Scientist: The target is a DUF6082 family protein from Streptomyces: MQLLKANQLICTLSLRDRLGFVRDGDLPFFASMVMSSDVCRRYWNRFGDLRAQEAEGNERAEHFTRVLDQAARSHPQAQTTAA

The starting nanobody, numbered sequentially along its chain, is: QVQLQESGGGLVQAGSSLRLACAATGSIFSIAVMGWYRQAPGKQRGMVAIISSSGLAAYADSVKGRFTISRDNAKNTVYLQMNSLKPEDTATYYCHAWVSYSYYGRYYYDNYWGQGTQVTVSS

Here is the predicted structure of the unmutated complex.
């Protein structure tokens, strides 16, 4: 399982965002690329809530976690029975 | 109110080309990440192609080299040029717009989906 590599990728994007190297309009693009990966979506399903809790009180970090969460939800898992 | 309207789908033979268009209403198109997603019966919806407001594009591996996404900000329209179509490309294709912006210090997150256009590729 490649969950460590998914964590490294997401942390790298987070760092680039914090340093101002990611425009607000481009963060959804990069988040969507990341979440097109099954491994990254599995990582987010397990650790996304923890990362959101760690971001509380920091508006920039909260923005980052919300965008990644929305990207993960836009790439649905094989759950076609919910209507 | 933002609405997305897809067009250009149809029934074609393998090896053919189609061009999908998605016209967006509303003032947010120029800052949106636009995309095409597809869903075949019994499958989950998956990304086909996305394009950022600055023109960066990314593609699913299964369509690289065959599909091209582009946007025309003056017409508030995103296109998907689909070449060398295969039966496995058969799906409903959905336009997607995603906006993340700040206004008076608050972050806003809006997602919009079109109703879909059917693409059927016969062998």
């Amino acid at each position: 399982m490649q969950l460590l590599k998914a964590n490294q990728l997401i942390c790298t994007l987070s760092l680039r965002d914090r340093l101002g190297f990611v425009r607000d309009g481009d963060l959804p693009f990069f988040a969507s690329m990341v979440m097109s990966s099954d491994v990254c979506r599995r990582y987010w399903n397990r650790f996304g809530d923890l990362r959101a809790q760690e971001a509380e009180g920091n508006e920039r970090a909260e923005h980052f976690t919300r965008v990644l969460d929305q990207a993960a939800r836009s790439h649905p898992q094989a759950q076609t029975t919910a209507a | 109110q933002v609405q997305l309207q897809e067009s250009g789908g149809g029934l074609v033979q393998a090896g053919s080309s189609l061009r999908l268009a998605c016209a967006a209403t509303g003032s947010i198109f120029s800052i949106a990440v636009m995309g095409w997603y597809r869903q075949a019966p019994g499958k989950q919806r998956g990304m086909v192609a996305i394009i950022s407001s600055s023109g960066l594009a990314a593609y699913a591996d299964s369509v690289k080299g065959r599909f091209t996404i582009s946007r025309d900000n003056a017409k508030n329209t995103v296109y998907l040029q689909m070449n060398s179509l295969k039966p496995e490309d058969t799906a409903t294709y959905y336009c997607h717009a995603w906006v993340s912006y700040s206004y008076y210090g608050r972050y806003y997150y809006d997602n919009y989906w079109g109703q879909g256009t059917q693409v059927t590729v016969s062998s």

Colleague: All structures and binding outcomes here are computed predictions, with no experiments behind them.

Scientist: Label the binder variant N111->T as a gain, a loss or neutral for binding.

Colleague: Neutral, by prediction, so the starting design remains the baseline. In CDR3, N111 hydrogen-bonds to the target's Q70, whereas threonine just rests against it. The binder's Y109 also loses touch with target V67, at no apparent cost.

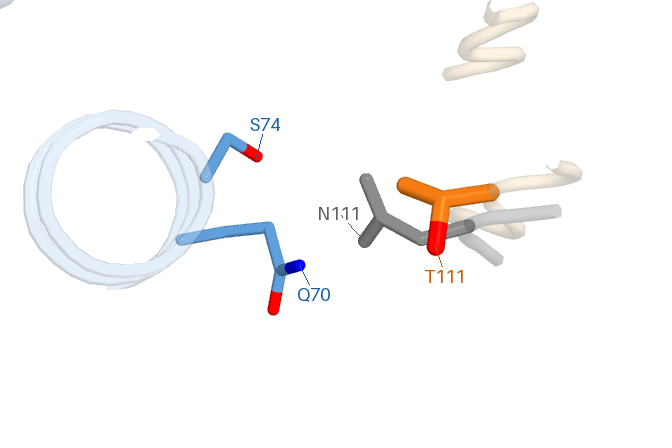
N111->T beside target Q70 and S74, with the old side chain gray, the new one orange and target residues blue. The close-ups each come from a single predicted structure, whose polar contacts are dashed; the description keeps to bonds found in a majority of the models.

Scientist: Tell me what S52->D does to affinity.

Colleague: It lowers predicted affinity. S52, in CDR2, lies against the target's F29, and with aspartate there is no reliable bound arrangement. A negative charge near the target's acidic D26 may be the trouble.

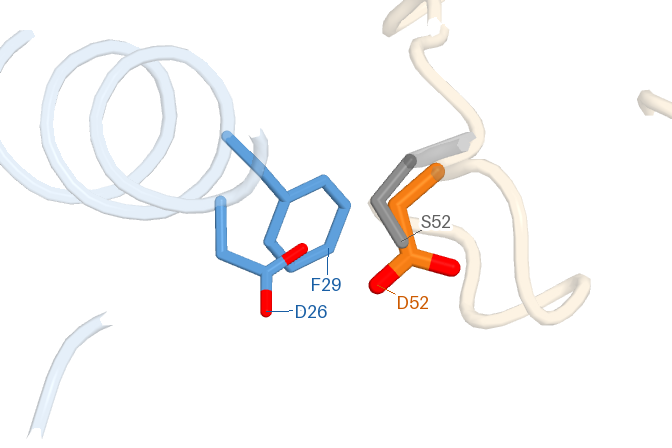
S52->D with target D26 and F29.

Scientist: Does G105->S favour binding or disfavour it?

Colleague: Neither, the prediction suggests. Both residues only graze the target's E59 from CDR3. Elsewhere, binder S102 gains a hydrogen bond to target D24 while binder N111 loses its bond to target Q70, perhaps an even trade.

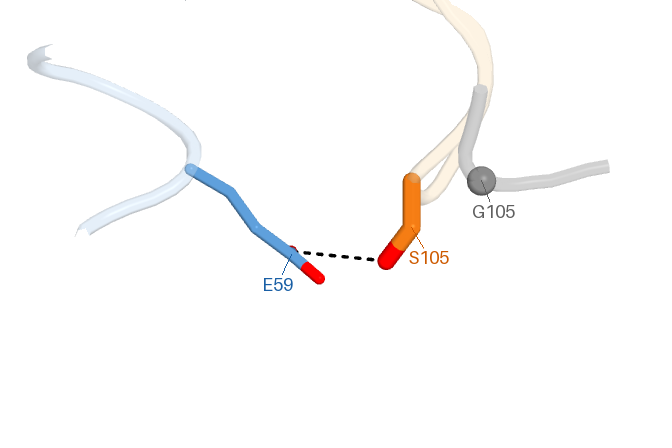
G105->S near target E59.

Scientist: Is the A57->T + W98->M version a better binder than the baseline?

Colleague: Yes, it is predicted to be far better, and it becomes the baseline. Position 57 in CDR2 hardly reaches the target's F29 either way. In CDR3, W98 sits against target P28, V67, Q70 and A71 and hydrogen-bonds to Q70. Methionine gives up that bond and V67 but keeps the rest.

Around it, the binder's S100 and the backbone of V99 now hydrogen-bond to target Q70, and binder Y109 to target H63. Meanwhile S100 leaves target P28 and H63, and binder Y107 leaves target E59. A slimmer, flexible side chain may let the loop settle better, though neither swap is tested alone.

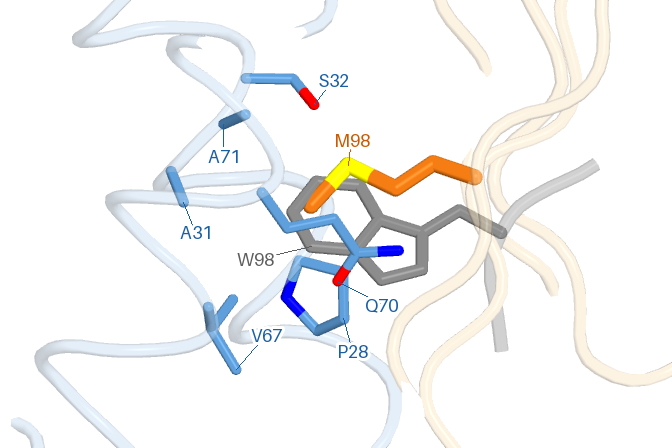
W98->M among target P28, A31, S32, V67, Q70 and A71.

Scientist: Is D110->L worth synthesizing if my goal is tighter binding?

Colleague: Probably not, as modelled binding looks unchanged. This CDR3 residue hydrogen-bonds to the target's Q70 through its backbone, which leucine can do just as well.

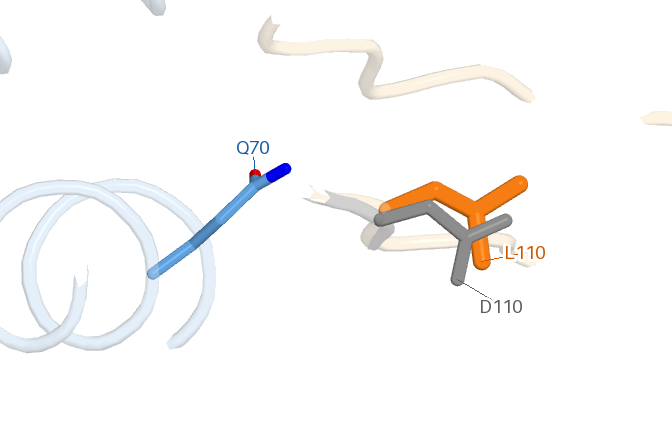
D110->L beside target Q70.

Scientist: Is Y107->K a gain, a loss or neutral?

Colleague: A predicted gain, and it joins the baseline. Tyrosine leans on the target's H63, while lysine makes a backbone hydrogen bond to target R66. Its CDR3 neighbour R106 now forms a salt bridge with target E59, and binder A32 meets target P28. The binder's V99 and S100 lose their bonds to target Q70, and its Y109 leaves target R66. The benefit may come from repositioning the loop more than from lysine's charge.

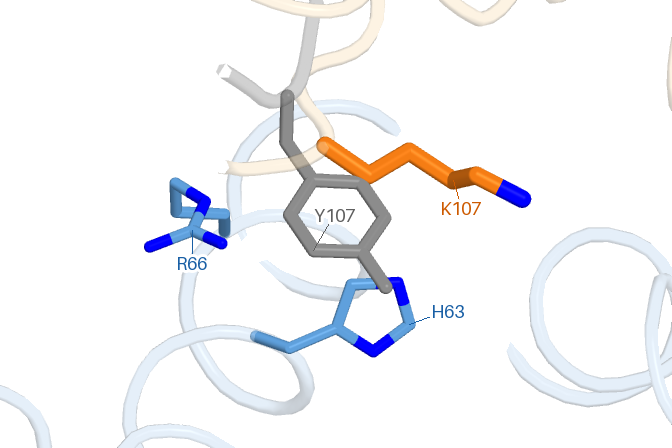
Y107->K with target H63 and R66.

Scientist: What does S52->T + Y108->N do to affinity?

Colleague: It lowers predicted affinity sharply. In the baseline, S52 touches the target's F29, and Y108 in CDR3 lies against target R66. The variant has no dependable placement, so contacts cannot show whether threonine's branching, the lost aromatic ring or both are responsible.

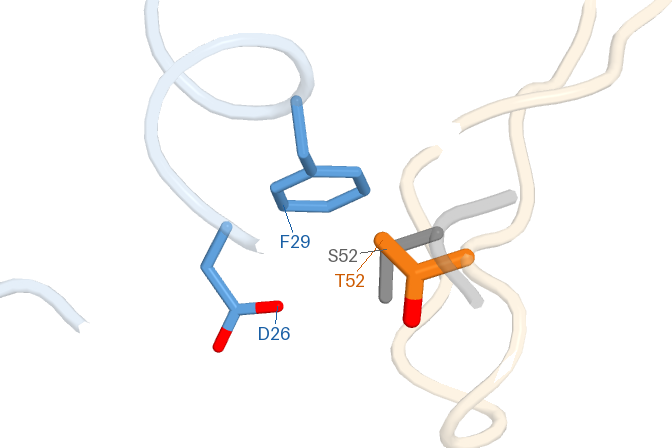
S52->T with target D26 and F29.

Scientist: Does L56->Y + R106->K favour binding or disfavour it?

Colleague: It disfavours it in the prediction. L56 in CDR2 nestles against the target's D26, F29 and F30, and tyrosine misses F30. R106 forms salt bridges with target E59 and E62, whereas lysine, though also positive, finds no lasting contact. The binder's framework R45 also leaves target P76. Arginine's longer reach may matter, but either swap could carry the cost.

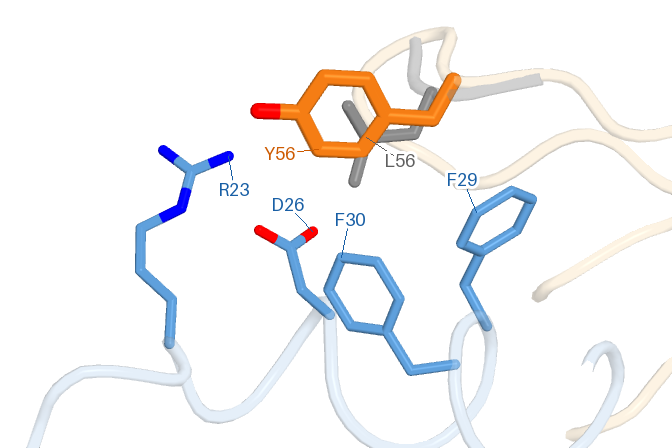
L56->Y among target R23, D26, F29 and F30.

Scientist: Is M98->I + R106->S a better binder than the baseline?

Colleague: No, it is computed to be poorer. Isoleucine keeps the target's P28 but no longer reaches Q70 and A71, plausibly because it is shorter and branched. Serine cannot make arginine's salt bridges and only brushes target E59 and R66. Hydrogen bonds from the binder's S52, Y109 and N111 shift too. Both swaps remove contacts, so I cannot single one out.

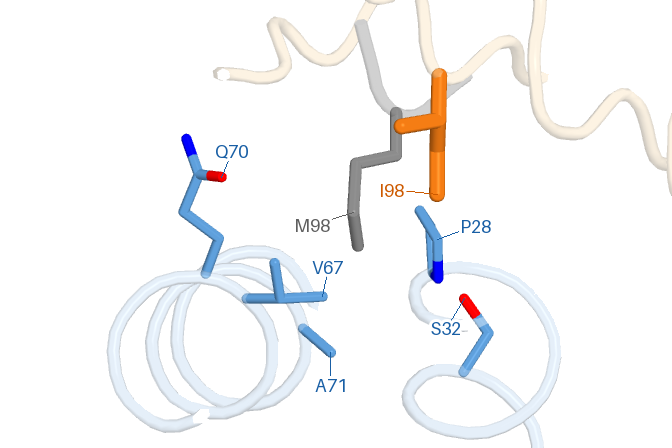
M98->I among target P28, S32, V67, Q70 and A71.

Scientist: Would D110->K + N111->L be worth making for tighter binding?

Colleague: Probably not, since predicted binding is about the same. D110 scarcely meets the target's Q70, and lysine finds no stable partner. Leucine replaces N111's hydrogen bonds to the backbone of target Q70 and R73 with packing on those residues. New contacts from the binder's Y37 and H96 to target S74 may help compensate.

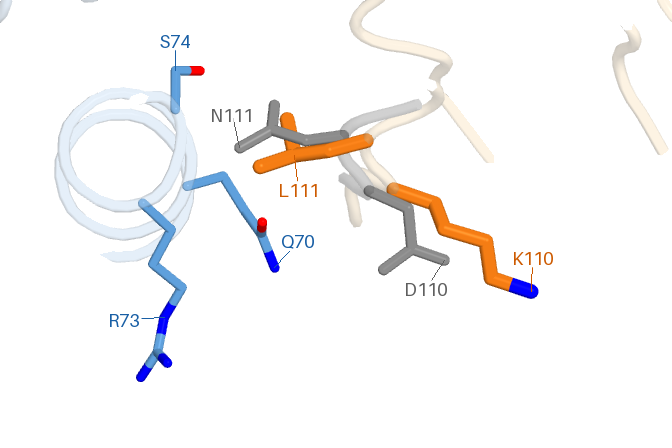
D110->K + N111->L near target Q70, R73 and S74.

Scientist: How would you label S52->R: gain, loss or neutral?

Colleague: A large predicted loss. Serine fits against the target's F29, but arginine yields no convincing complex. Although its charge could complement target D26, there is probably too little room for it.

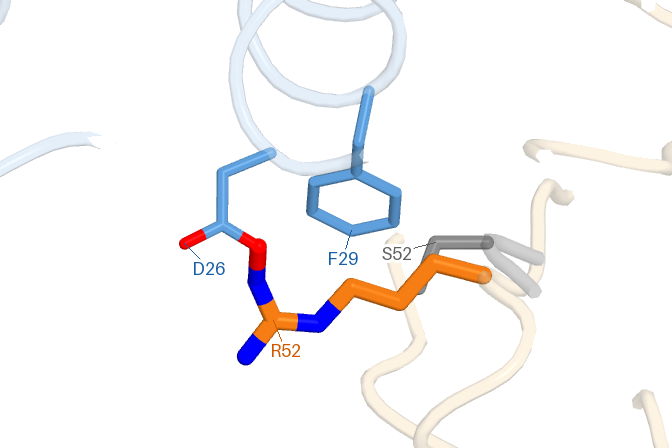
S52->R with target D26 and F29.

Scientist: Tell me what S52->H does to affinity.

Colleague: It lowers computed affinity greatly. Again the binder has no trustworthy placement, so I can only infer that a rigid ring crowds the spot where serine meets the target's F29.

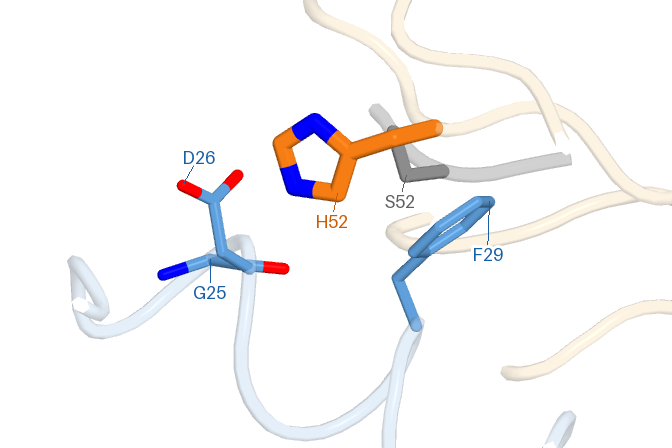
S52->H with target G25, D26 and F29.

Scientist: Is binding favoured or disfavoured by S52->N + N111->G?

Colleague: Neither, as modelled, so the baseline stands. Asparagine keeps the contact with the target's F29 and adds a hydrogen bond to its D26, as a compact, neutral donor can. Glycine gives up N111's bonds to the backbone of target Q70 and R73. The swaps may each be harmless, or they may cancel.

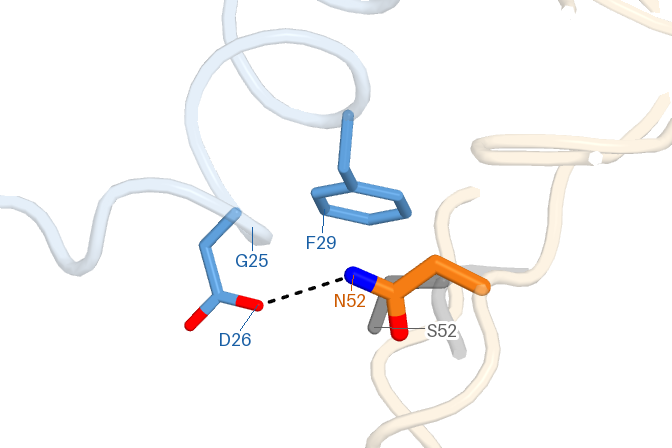
S52->N with target G25, D26 and F29.

Scientist: Does S52->L make a better binder than the baseline?

Colleague: No, a far poorer one by prediction. Serine's fit against the target's F29 gives way to an uncertain arrangement. Leucine might seem a natural partner for phenylalanine, but it is bulky and cannot hydrogen-bond to target D26, which may explain why it fares so differently from asparagine.

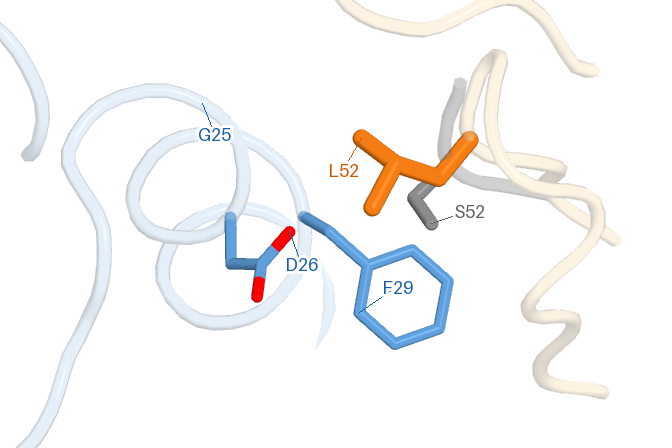
S52->L with target G25, D26 and F29.

Scientist: Is R106->E worth synthesizing for a tighter binder?

Colleague: No, it is expected to bind worse. Arginine pairs with the target's E59 and E62, while glutamate puts a negative charge beside E59. It does find a salt bridge to target R66, but that seems too little to make up for the lost pairing and likely repulsion. The binder's W113 also loses target S74.

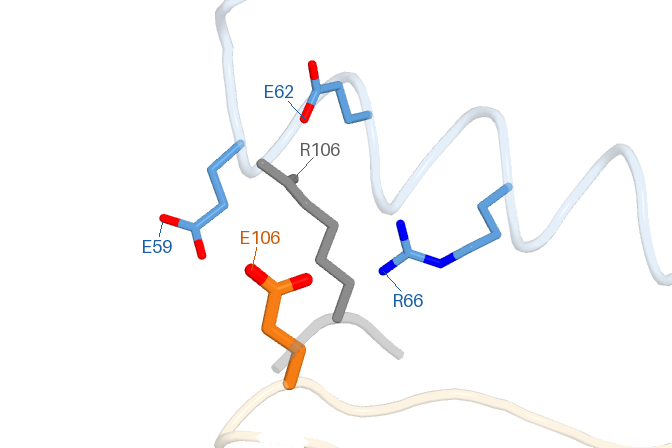
R106->E among target E59, E62 and R66.

Scientist: Gain, loss or neutral for A58->R?

Colleague: Neutral in the prediction. Alanine and arginine both rest on the target's F29 and M33 from CDR2. Arginine's hydrocarbon stem probably stands in for alanine, while its charge gains no partner.

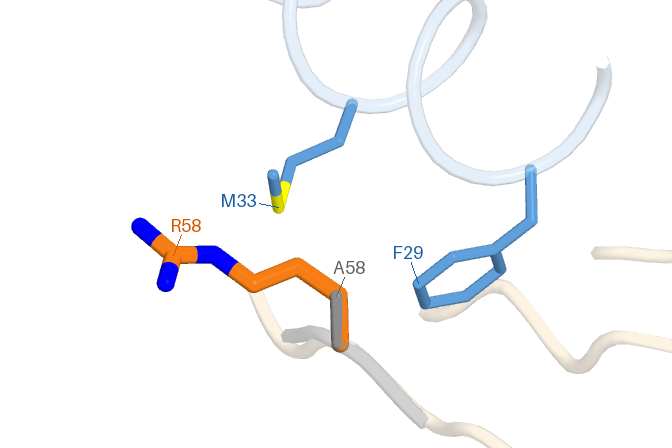
A58->R beside target F29 and M33.

Scientist: What happens to affinity with I50->V?

Colleague: Predicted affinity drops steeply. I50 in CDR2 spans the target's F29, S32 and M33, and valine, a carbon shorter, reaches only F29. Further off, binder M98 loses target Q70 and A71, and binder R106 shifts its packing from target E59 to R66. New backbone hydrogen bonds appear elsewhere, but the full reach of isoleucine seems important for seating the binder.

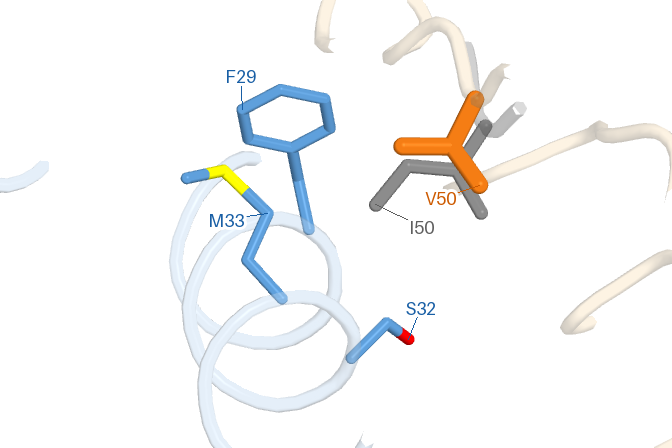
I50->V with target F29, S32 and M33.

Scientist: Does V33->L + K107->E favour binding or disfavour it?

Colleague: Neither, it seems from the prediction. In CDR1, leucine covers the target's P28 and F29 as valine does. Glutamate keeps lysine's backbone bond to target R66, which suggests that charge matters little at 107. Binder S52 gains a hydrogen bond to target D26, while binder M47 loses target S36 and binder I50 loses target S32 and M33. The contacts don't explain why those last losses are tolerated here but not with I50->V.

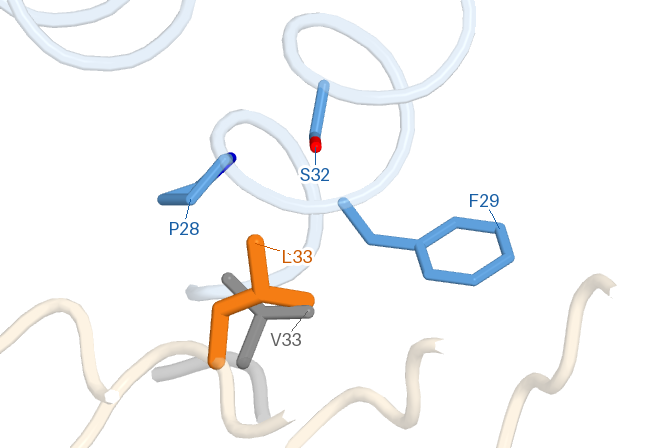
V33->L beside target P28, F29 and S32.

Scientist: Should I make D110->T if I want tighter binding?

Colleague: Probably not, because computed binding is about level. Aspartate and threonine both only skim the target's Q70, consistent with this side chain contributing little.

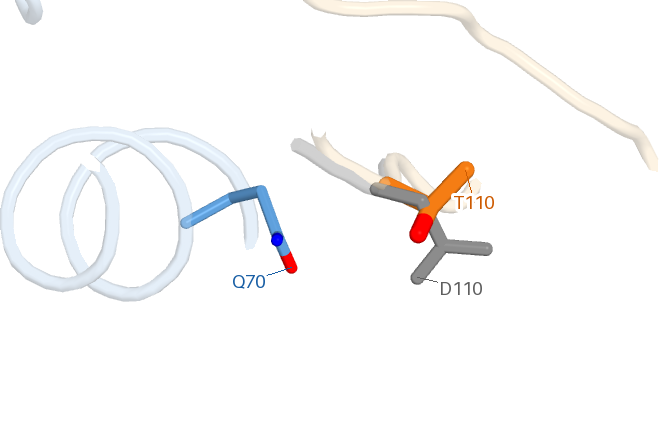
D110->T near target Q70.

Scientist: Which design comes out best overall?

Colleague: The one carrying A57->T + W98->M + Y107->K. It is predicted to bind far better than the start, with moderate confidence in its interface. Its sequence is: QVQLQESGGGLVQAGSSLRLACAATGSIFSIAVMGWYRQAPGKQRGMVAIISSSGLTAYADSVKGRFTISRDNAKNTVYLQMNSLKPEDTATYYCHAMVSYSYYGRKYYDNYWGQGTQVTVSS

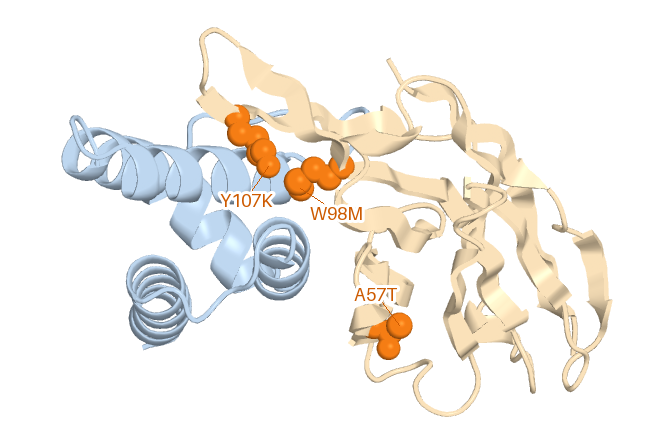
The final complex, with the target pale blue, the binder pale orange and the side chains changed from the start as orange spheres.

Scientist: So what does this target want from a binder?

Colleague: The predictions favour nonpolar cover over the target's helical P28, F29, F30 and M33, supplied by the binder's V33, I50, L56 and A58. Isoleucine is preferred to valine at 50, while 33 and 58 accept larger residues. Binder position 52 is best kept compact, neutral and polar, as serine or possibly asparagine.

In CDR3, they favour arginine at 106, facing target E59 and E62. The best design also has a flexible methionine at 98, reaching target P28, Q70 and A71, and tyrosines at 108 and 109 along the target's helix from H63 to Q70. Binder position 107 does better with lysine than tyrosine, apparently through the backbone and loop position, while swaps at 105, 110 and 111 bring little change.

On these predictions, the things to avoid in the binder are shortening I50, putting an acid at 106, and placing charge, a ring or a bulky nonpolar side chain at 52.